# Editing a Minibinder Against a Bacterial CopZ Zinc-Binding Domain Protein

The target is a CopZ zinc binding domain-containing protein from Bacteria.

Target sequence: MKTFKNCTCCKSPWLTREDFLNDTSVELIGYQVNFSYLELGYFLFNHLDCESTIAIPADRFRDFYEGPVFSQRLTGTEFCQGLCKDFNQLDPCDRKCECAYVREIMQVIRTWPKSMQRLAQAAQG

Starting binder, 65 residues: GPFYLTGLTEEETLRYVREYVENLPPDVDPLDPYVFRARLKDTGEELLVVAGKAGPEPKLIYYPQ

Backbone model:
Amino acid sequence: MKTFKNCTCCKSPWLTREDFLNDTSVELIGYQVNFSYLELGYFLFNHLDCESTIAIPADRFRDFYEGPVFSQRLTGTEFCQGLCKDFNQLDPCDRKCECAYVREIMQVIRTWPKSMQRLAQAAQG
Amino acid sequence: GPFYLTGLTEEETLRYVREYVENLPPDVDPLDPYVFRARLKDTGEELLVVAGKAGPEPKLIYYPQ
Repeated sequence: MKTFKNCTCCKSPWLTREDFLNDTSVELIGYQVNFSYLELGYFLFNHLDCESTIAIPADRFRDFYEGPVFSQRLTGTEFCQGLCKDFNQLDPCDRKCECAYVREIMQVIRTWPKSMQRLAQAAQG
Repeated sequence: GPFYLTGLTEEETLRYVREYVENLPPDVDPLDPYVFRARLKDTGEELLVVAGKAGPEPKLIYYPQ
């Protein structure tokens, strides 16, 4: 059975994307843009248990966003906030830029309710 | 660990990453991305390098400020 992802460092598997996102040892830390193919840029996650970094193509999360996608490339111009030039920047982009939707996906990942689910589950046990 | 690199020049970092991913076991997906973080000896810059066994080619991913 093919997993969603295995840690490239310690080989720990996540069977589904939800298993990955629910795991409190997995922490979104950044985004490495690919200006040729934005959907092939990498979301970067720390795997806290083994102190490594995991890259996953952003297109694995494309369905988290159903709003408008813009065609303007603002990166490198004076109208860009520069967020995508810093891989550890997690903020949303408020410009009508081709990459803005990727940063909205980051907000869904960044606010994934893993810690609340784990705290509620621990309190029940 | 092998994914946090210090004390290397740019050329040494890229060579290390290439050799590491080229020597991965044959059952590893050749496009599975590996991430290395580096602090370059010659510039002091902190950078990422992303590579897999067959691609992409290792390159420094600059995060200029």

Every structure and every effect on binding described here is computed from models, and none has been tested in the laboratory.

## Round 1: Y4W + I61V

The first round makes two replacements in binder loops. Tyr4, near the start of the chain, has no steady contact with the target. Ile61, near the end, rests against the target's Gln32.

The predicted consequence of Y4W + I61V is that binding holds, at about the level of the starting design. The incumbent stays as it was, and neither replacement is carried forward.

Trp4 still finds no steady partner. Val61 keeps Gln32 and adds the target's Phe87, while the binder's Arg37 gains contacts with target residues Asn46, Ser52 and Thr53. Val and Ile are both nonpolar and similar in size, which may be why so little changes, but the contacts don't explain why the extra ones bring no gain.

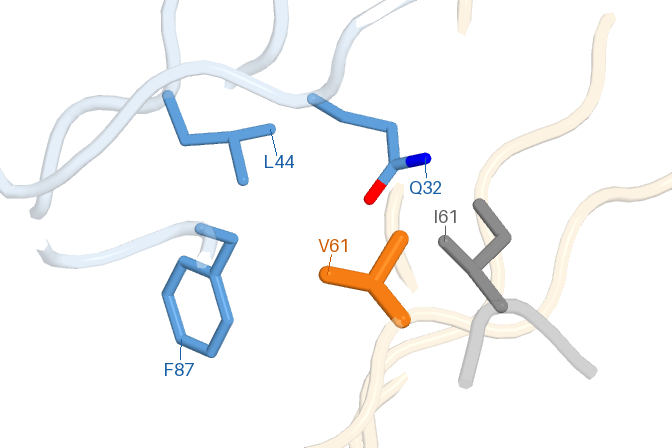
Close-up of I61V, with the old side chain in gray, the new one in orange and target residues Gln32, Leu44 and Phe87 in blue. These views use one predicted model apiece and draw its polar contacts as dashes; the text goes by what most predictions agree on, which may be fewer bonds.

## Round 2: Y63F

Tyr63 sits in the binder's C-terminal loop, where it lies against Lys85, Asp86 and Phe87 of the target. The replacement removes its hydroxyl group and keeps the ring.

With Y63F, the modelled complex seems much more tightly bound. Phe63 is carried forward in the new incumbent.

The new side chain touches only the target's Phe87, but its neighbors do more: the binder's Lys59 now meets Gln32, and Pro64 meets Asp86 and Phe87. A plausible reading is that a purely nonpolar ring suits the spot beside Phe87 better than one carrying a polar hydroxyl.

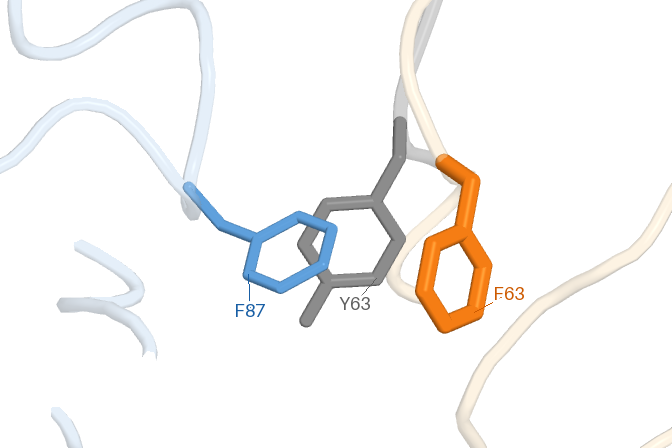
Close-up of Y63F, with the old binder laid onto the new pose and the target's Phe87 drawn.

## Round 3: P64S

Next door, the incumbent's Pro64 rests on three target residues: Asp86, Phe87 and Asn88. The replacement is a small, polar serine.

If P64S were made, binding to the target would probably be badly compromised. Pro64 stays.

Ser64 forms a hydrogen bond to the target's Asp86, but its contacts with Phe87 and Asn88 are gone. One polar bond probably doesn't repay the loss of proline's nonpolar surface.

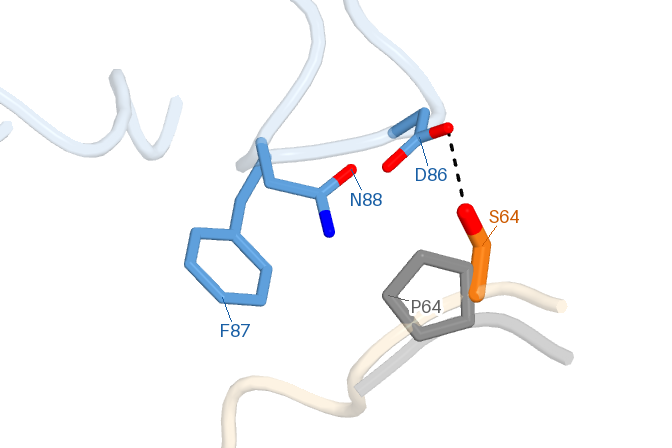
Close-up of P64S beside target residues Asp86, Phe87 and Asn88.

## Round 4: Y34W + V35E + F63I

Three replacements arrive together. Tyr34 and Val35 are neighbors on the binder's first strand. Tyr34 lies against the target's Thr8, and Val35 against Thr53, Ile54 and Ala55. Phe63 is the loop residue that meets Phe87.

Modified through Y34W + V35E + F63I, the binder is predicted to lose much of its affinity for the target. All three replacements are dropped.

The model finds no placement reliable enough for new contacts to be read. Glu35 would put a negative charge where a nonpolar side chain had been, which may well hurt, but the round can't separate its effect from the other two.

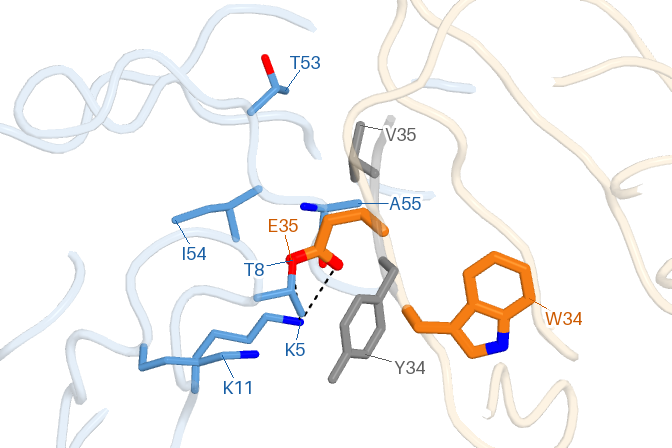
Close-up of Y34W and V35E, with target residues Lys5, Thr8, Lys11, Thr53, Ile54 and Ala55.

## Round 5: Y62L

Tyr62 lies in the same C-terminal loop as Phe63 but makes only marginal contact with the target's Phe87. The replacement trades its aromatic ring for a smaller nonpolar side chain.

The predicted verdict on Y62L is that it is strongly destabilizing for binding. Tyr62 remains in the incumbent.

Leu62 has the same marginal contact with Phe87 as before, so the interface doesn't explain the size of the drop. Tyr62 may matter for something other than touching the target, but the model doesn't show what.

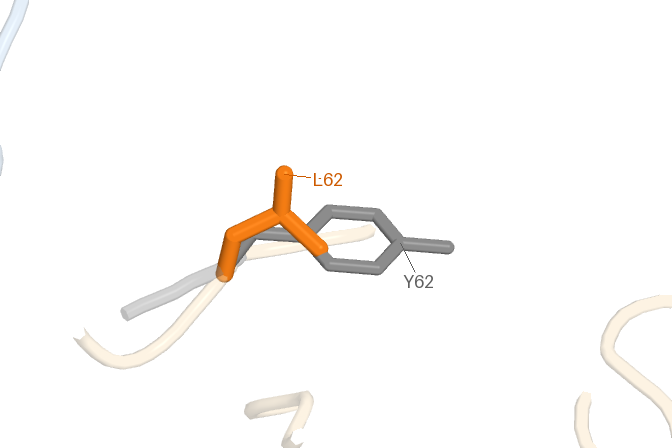
Close-up of Y62L, where no target residue is close enough to be drawn.

## Round 6: Y34S + V35Q + K59N

This round returns to the first strand and adds a loop position. Tyr34 still lies against the target's Thr8, Val35 against Thr53, Ile54 and Ala55, and Lys59 against Gln32. All three become smaller or more polar in character.

The predicted binding of the Y34S + V35Q + K59N variant falls far short of the incumbent's. None of the three is kept.

Again the modelled pose is too uncertain to yield contacts. Ser34 gives up an aromatic ring and Gln35 puts a polar group in a nonpolar position. Either could contribute, but the blame can't be divided.

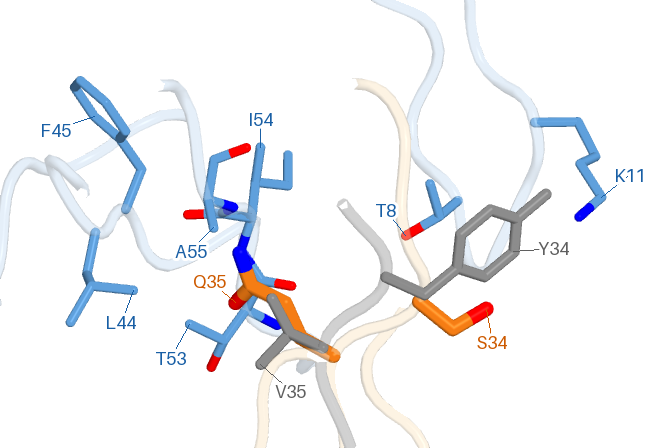
Close-up of Y34S and V35Q, with the variant laid onto the earlier pose and target residues Thr8, Lys11, Leu44, Phe45, Thr53, Ile54 and Ala55 drawn.

## Round 7: K59Y

Lys59 is now replaced alone. In the incumbent, this loop residue lies against the target's Gln32.

The predicted consequence of K59Y is that binding worsens by a wide margin. Lys59 stays.

Tyr59 has no steady contact with the target, and the whole pose shifts. The binder's Ile61 loses Phe87, and Pro64 loses both Asp86 and Phe87. New contacts from Leu48 to the target's Leu44 and from Ile61 to Tyr42 don't appear to compensate. The bulky, uncharged ring is probably a poor substitute for lysine here.

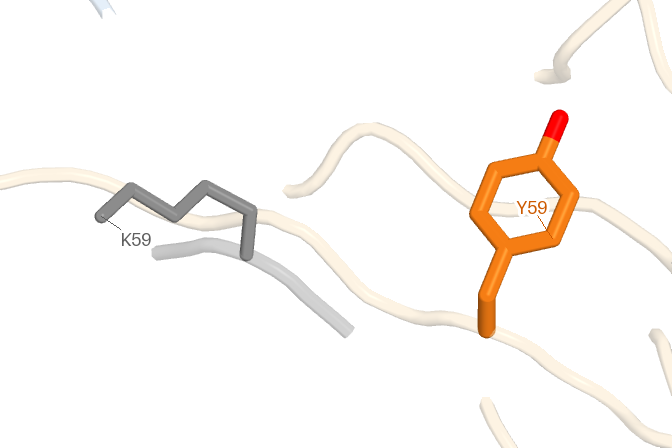
Close-up of K59Y, with the old binder laid onto the new pose and no target residue close enough to be drawn.

## Round 8: Y62R + P64D

Both replacements fall in the C-terminal loop. Tyr62 only grazes the target's Phe87, while Pro64 rests on Asp86, Phe87 and Asn88.

With Y62R + P64D, the modelled complex seems more loosely bound. The incumbent keeps Tyr62 and Pro64.

Arg62 does no more at Phe87 than Tyr62 did. Asp64 sits close to the target's Asp86, and two negative charges side by side should repel. That is a likely contributor, though the pair was not tested separately.

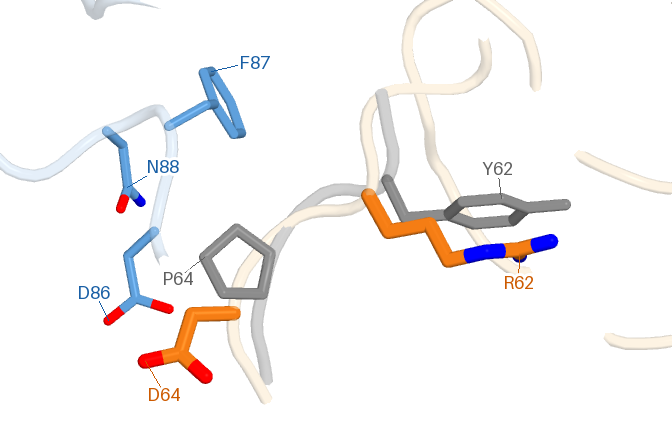
Close-up of Y62R and P64D, with target residues Asp86, Phe87 and Asn88.

## Round 9: F3M

Phe3, in the binder's N-terminal loop, lies against the target's Cys9. Methionine is also nonpolar but has no ring.

If F3M were made, predicted binding would probably be left about where it is. The incumbent keeps Phe3.

Met3 maintains the contact with Cys9. Nonpolar character may count for more than aromaticity at this position.

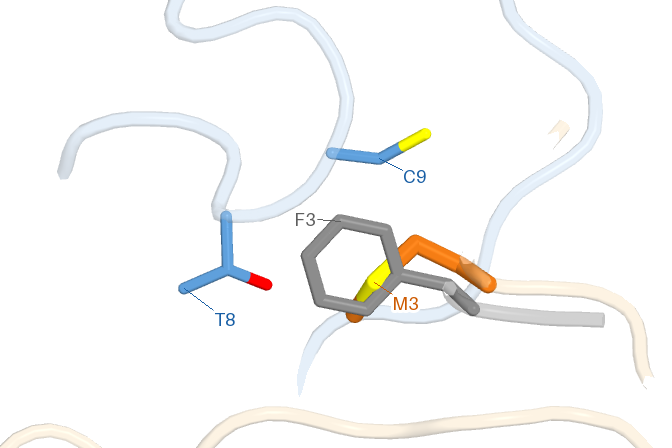
Close-up of F3M, with target residues Thr8 and Cys9.

## Round 10: E45R + I61L

Glu45, on the binder's second strand, has no steady contact with the target. Ile61 touches the target's Gln32 and Phe87.

Modified through E45R + I61L, the binder is predicted to gain affinity for the target. Both replacements are carried forward.

Arg45 still has no steady target contact, and Leu61 keeps both of Ile61's. Pro64 even loses Asp86 and Phe87, leaving it on Asn88. The contacts therefore don't explain the gain, and it can't be credited to either replacement.

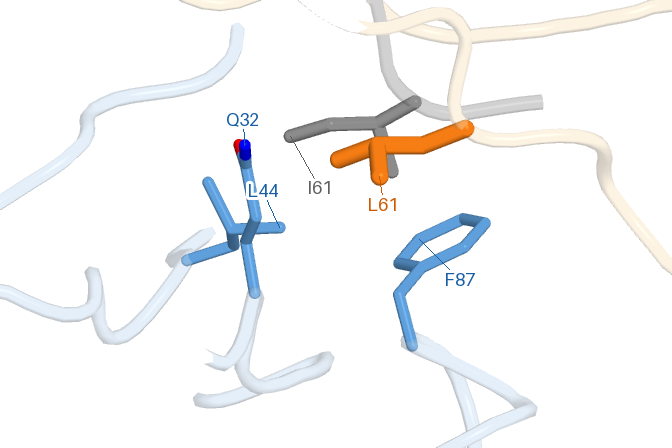
Close-up of I61L, with target residues Gln32, Leu44 and Phe87.

## Round 11: Y34Q

Tyr34 is replaced alone this time. It lies against the target's Thr8, and glutamine offers a polar side chain with no ring.

The predicted verdict on Y34Q is that it is strongly destabilizing for binding. Tyr34 stays.

Gln34 still touches Thr8 and even adds a hydrogen bond to it. That bond apparently doesn't make up for the lost aromatic ring.

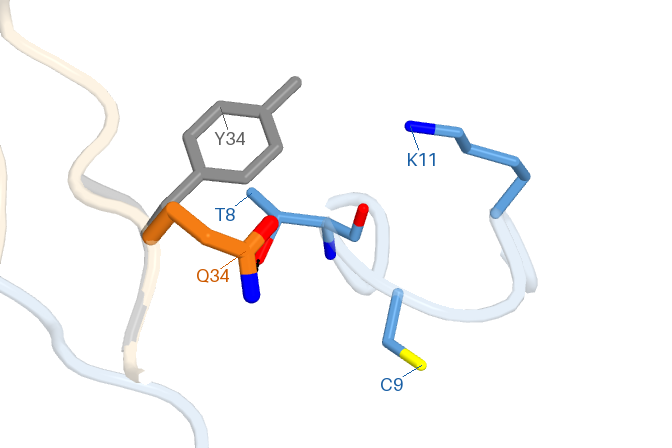
Close-up of Y34Q, with target residues Thr8, Cys9 and Lys11.

## Round 12: F3Q + D32P

Phe3 lies against the target's Cys9, and Asp32, in the loop before the first strand, forms a salt bridge with the target's Lys5.

The predicted binding of the F3Q + D32P variant falls far below the incumbent's. Both replacements are discarded.

No trustworthy pose emerges. Proline has no charge to offer Lys5, so losing the salt bridge is a reasonable suspect, but F3Q may share the blame.

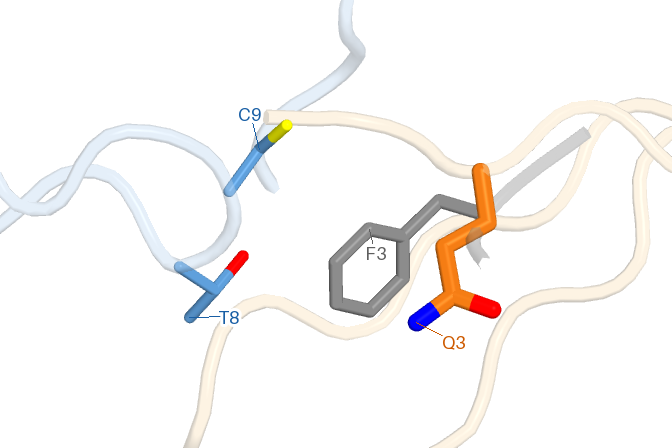
Close-up of F3Q, with the variant laid onto the earlier pose and target residues Thr8 and Cys9 drawn.

## Round 13: F3L + L61F + P64S

Three loop residues change. Phe3 touches the target's Cys9, Leu61 touches Gln32 and Phe87, and Pro64 touches Asn88.

The predicted consequence of F3L + L61F + P64S is that binding worsens greatly. The incumbent is unchanged.

Phe61 keeps both of Leu61's contacts, but Leu3 and Ser64 have no steady hold on the target. P64S was also costly alone in an earlier background, so it probably contributes here, though the other two can't be cleared.

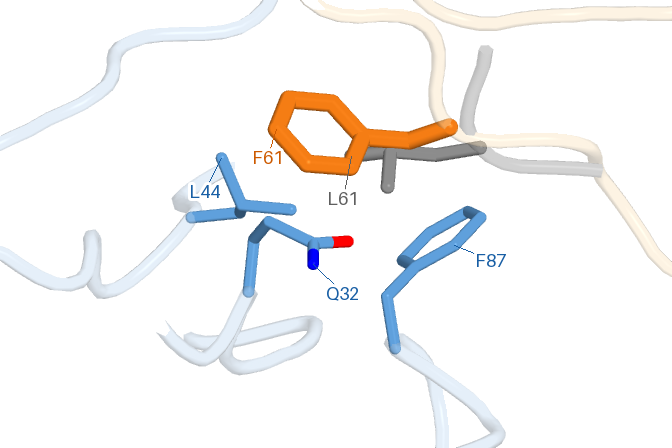
Close-up of L61F, with target residues Gln32, Leu44 and Phe87.

## Round 14: Y4H + E10A + D32E

Tyr4 and Glu10, the latter on the binder's helix, have no steady target contact. Asp32 holds its salt bridge with the target's Lys5.

With Y4H + E10A + D32E, the modelled complex seems more tightly bound. All three replacements are carried forward.

His4 forms a hydrogen bond to the backbone of the target's Glu51. Glu32 keeps the salt bridge and also touches Thr8, while the binder's Arg37 gains a hydrogen bond to Asn46. Ala10 touches nothing. Glutamate's longer side chain, with the same charge, may help it reach both partners, but the gain belongs to the set.

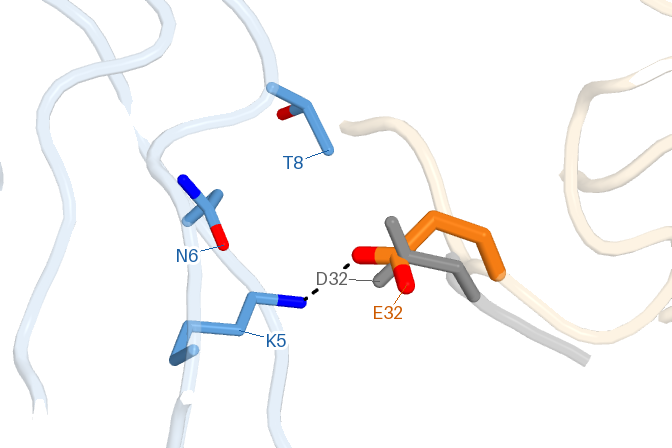
Close-up of D32E, with target residues Lys5, Asn6 and Thr8.

## Round 15: V35I

Val35, on the first strand, lies against the target's Thr53, Ile54 and Ala55. Isoleucine is slightly larger and just as nonpolar.

If V35I were made, predicted binding would probably be compromised. Val35 stays.

Ile35 keeps Thr53 and Ile54 but loses Ala55, and the binder's Leu48 picks up Thr53. The extra bulk may simply fit less well.

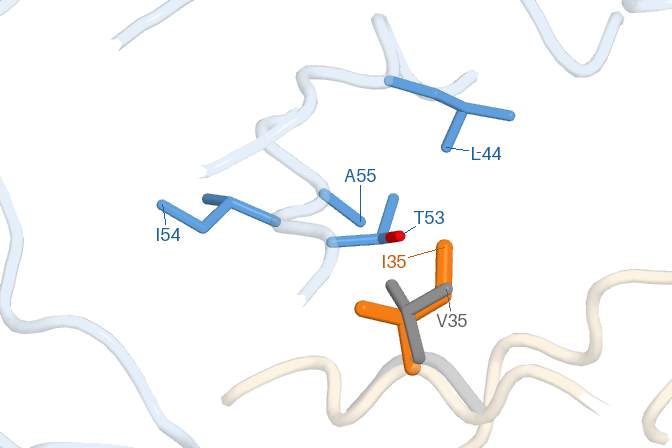
Close-up of V35I, with target residues Leu44, Thr53, Ile54 and Ala55.

## Round 16: F3L + V35M + R37A

Phe3 touches the target's Cys9, Val35 touches Thr53, Ile54 and Ala55, and Arg37 forms a hydrogen bond to Asn46.

Modified through F3L + V35M + R37A, the binder is predicted to lose much of its affinity. None of the three is kept.

The pose is too uncertain to read. Ala37 can't replace arginine's side-chain hydrogen bond, but the three effects remain entangled.

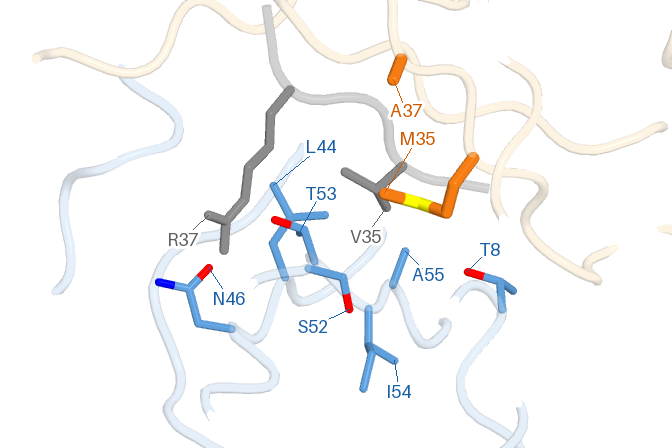
Close-up of V35M and R37A, with target residues Thr8, Leu44, Asn46, Ser52, Thr53, Ile54 and Ala55.

## The final design

The best design overall is the incumbent from Round 14, which combines Y63F, E45R + I61L and Y4H + E10A + D32E. Its predicted binding is far stronger than the starting design's.

Final binder: GPFHLTGLTAEETLRYVREYVENLPPDVDPLEPYVFRARLKDTGRELLVVAGKAGPEPKLLYFPQ

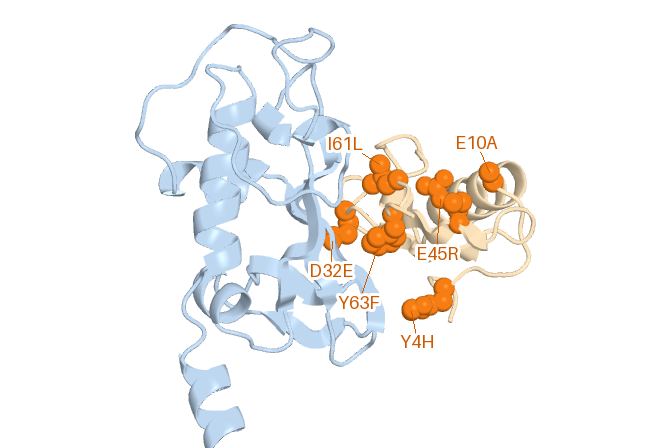
The whole final complex, with the target in pale blue, the binder in pale orange and the side chains that differ from the start as orange spheres.

## What this target wants from a binder

The predictions favor a nonpolar C-terminal loop against the target's Phe87 and its neighbors. Position 63 wants phenylalanine rather than tyrosine, and 64 wants proline: serine alone was costly, and aspartate fared poorly in a pair. Position 61 accepts Ile, Val or Leu. Lys59 and Tyr62 are best left alone, even though contacts don't explain the importance of Tyr62.

On the first strand, position 34 wants tyrosine's ring against Thr8, and 35 wants a compact valine. Isoleucine was worse there, and the polar or longer alternatives failed only in groups, so their individual costs are unknown. Arg37 is worth keeping for Asn46, with similar doubt.

At the other end, position 3 wants a nonpolar side chain against Cys9, with Phe and Met about equal; Leu and Gln appeared only in losing groups. Position 32 wants a negative charge facing Lys5. His4 is promising, but was tested only in company.

The main things to avoid are negative charge near the target's Asp86, polar groups in place of nonpolar contacts, and the assumption that one new hydrogen bond will pay for lost packing.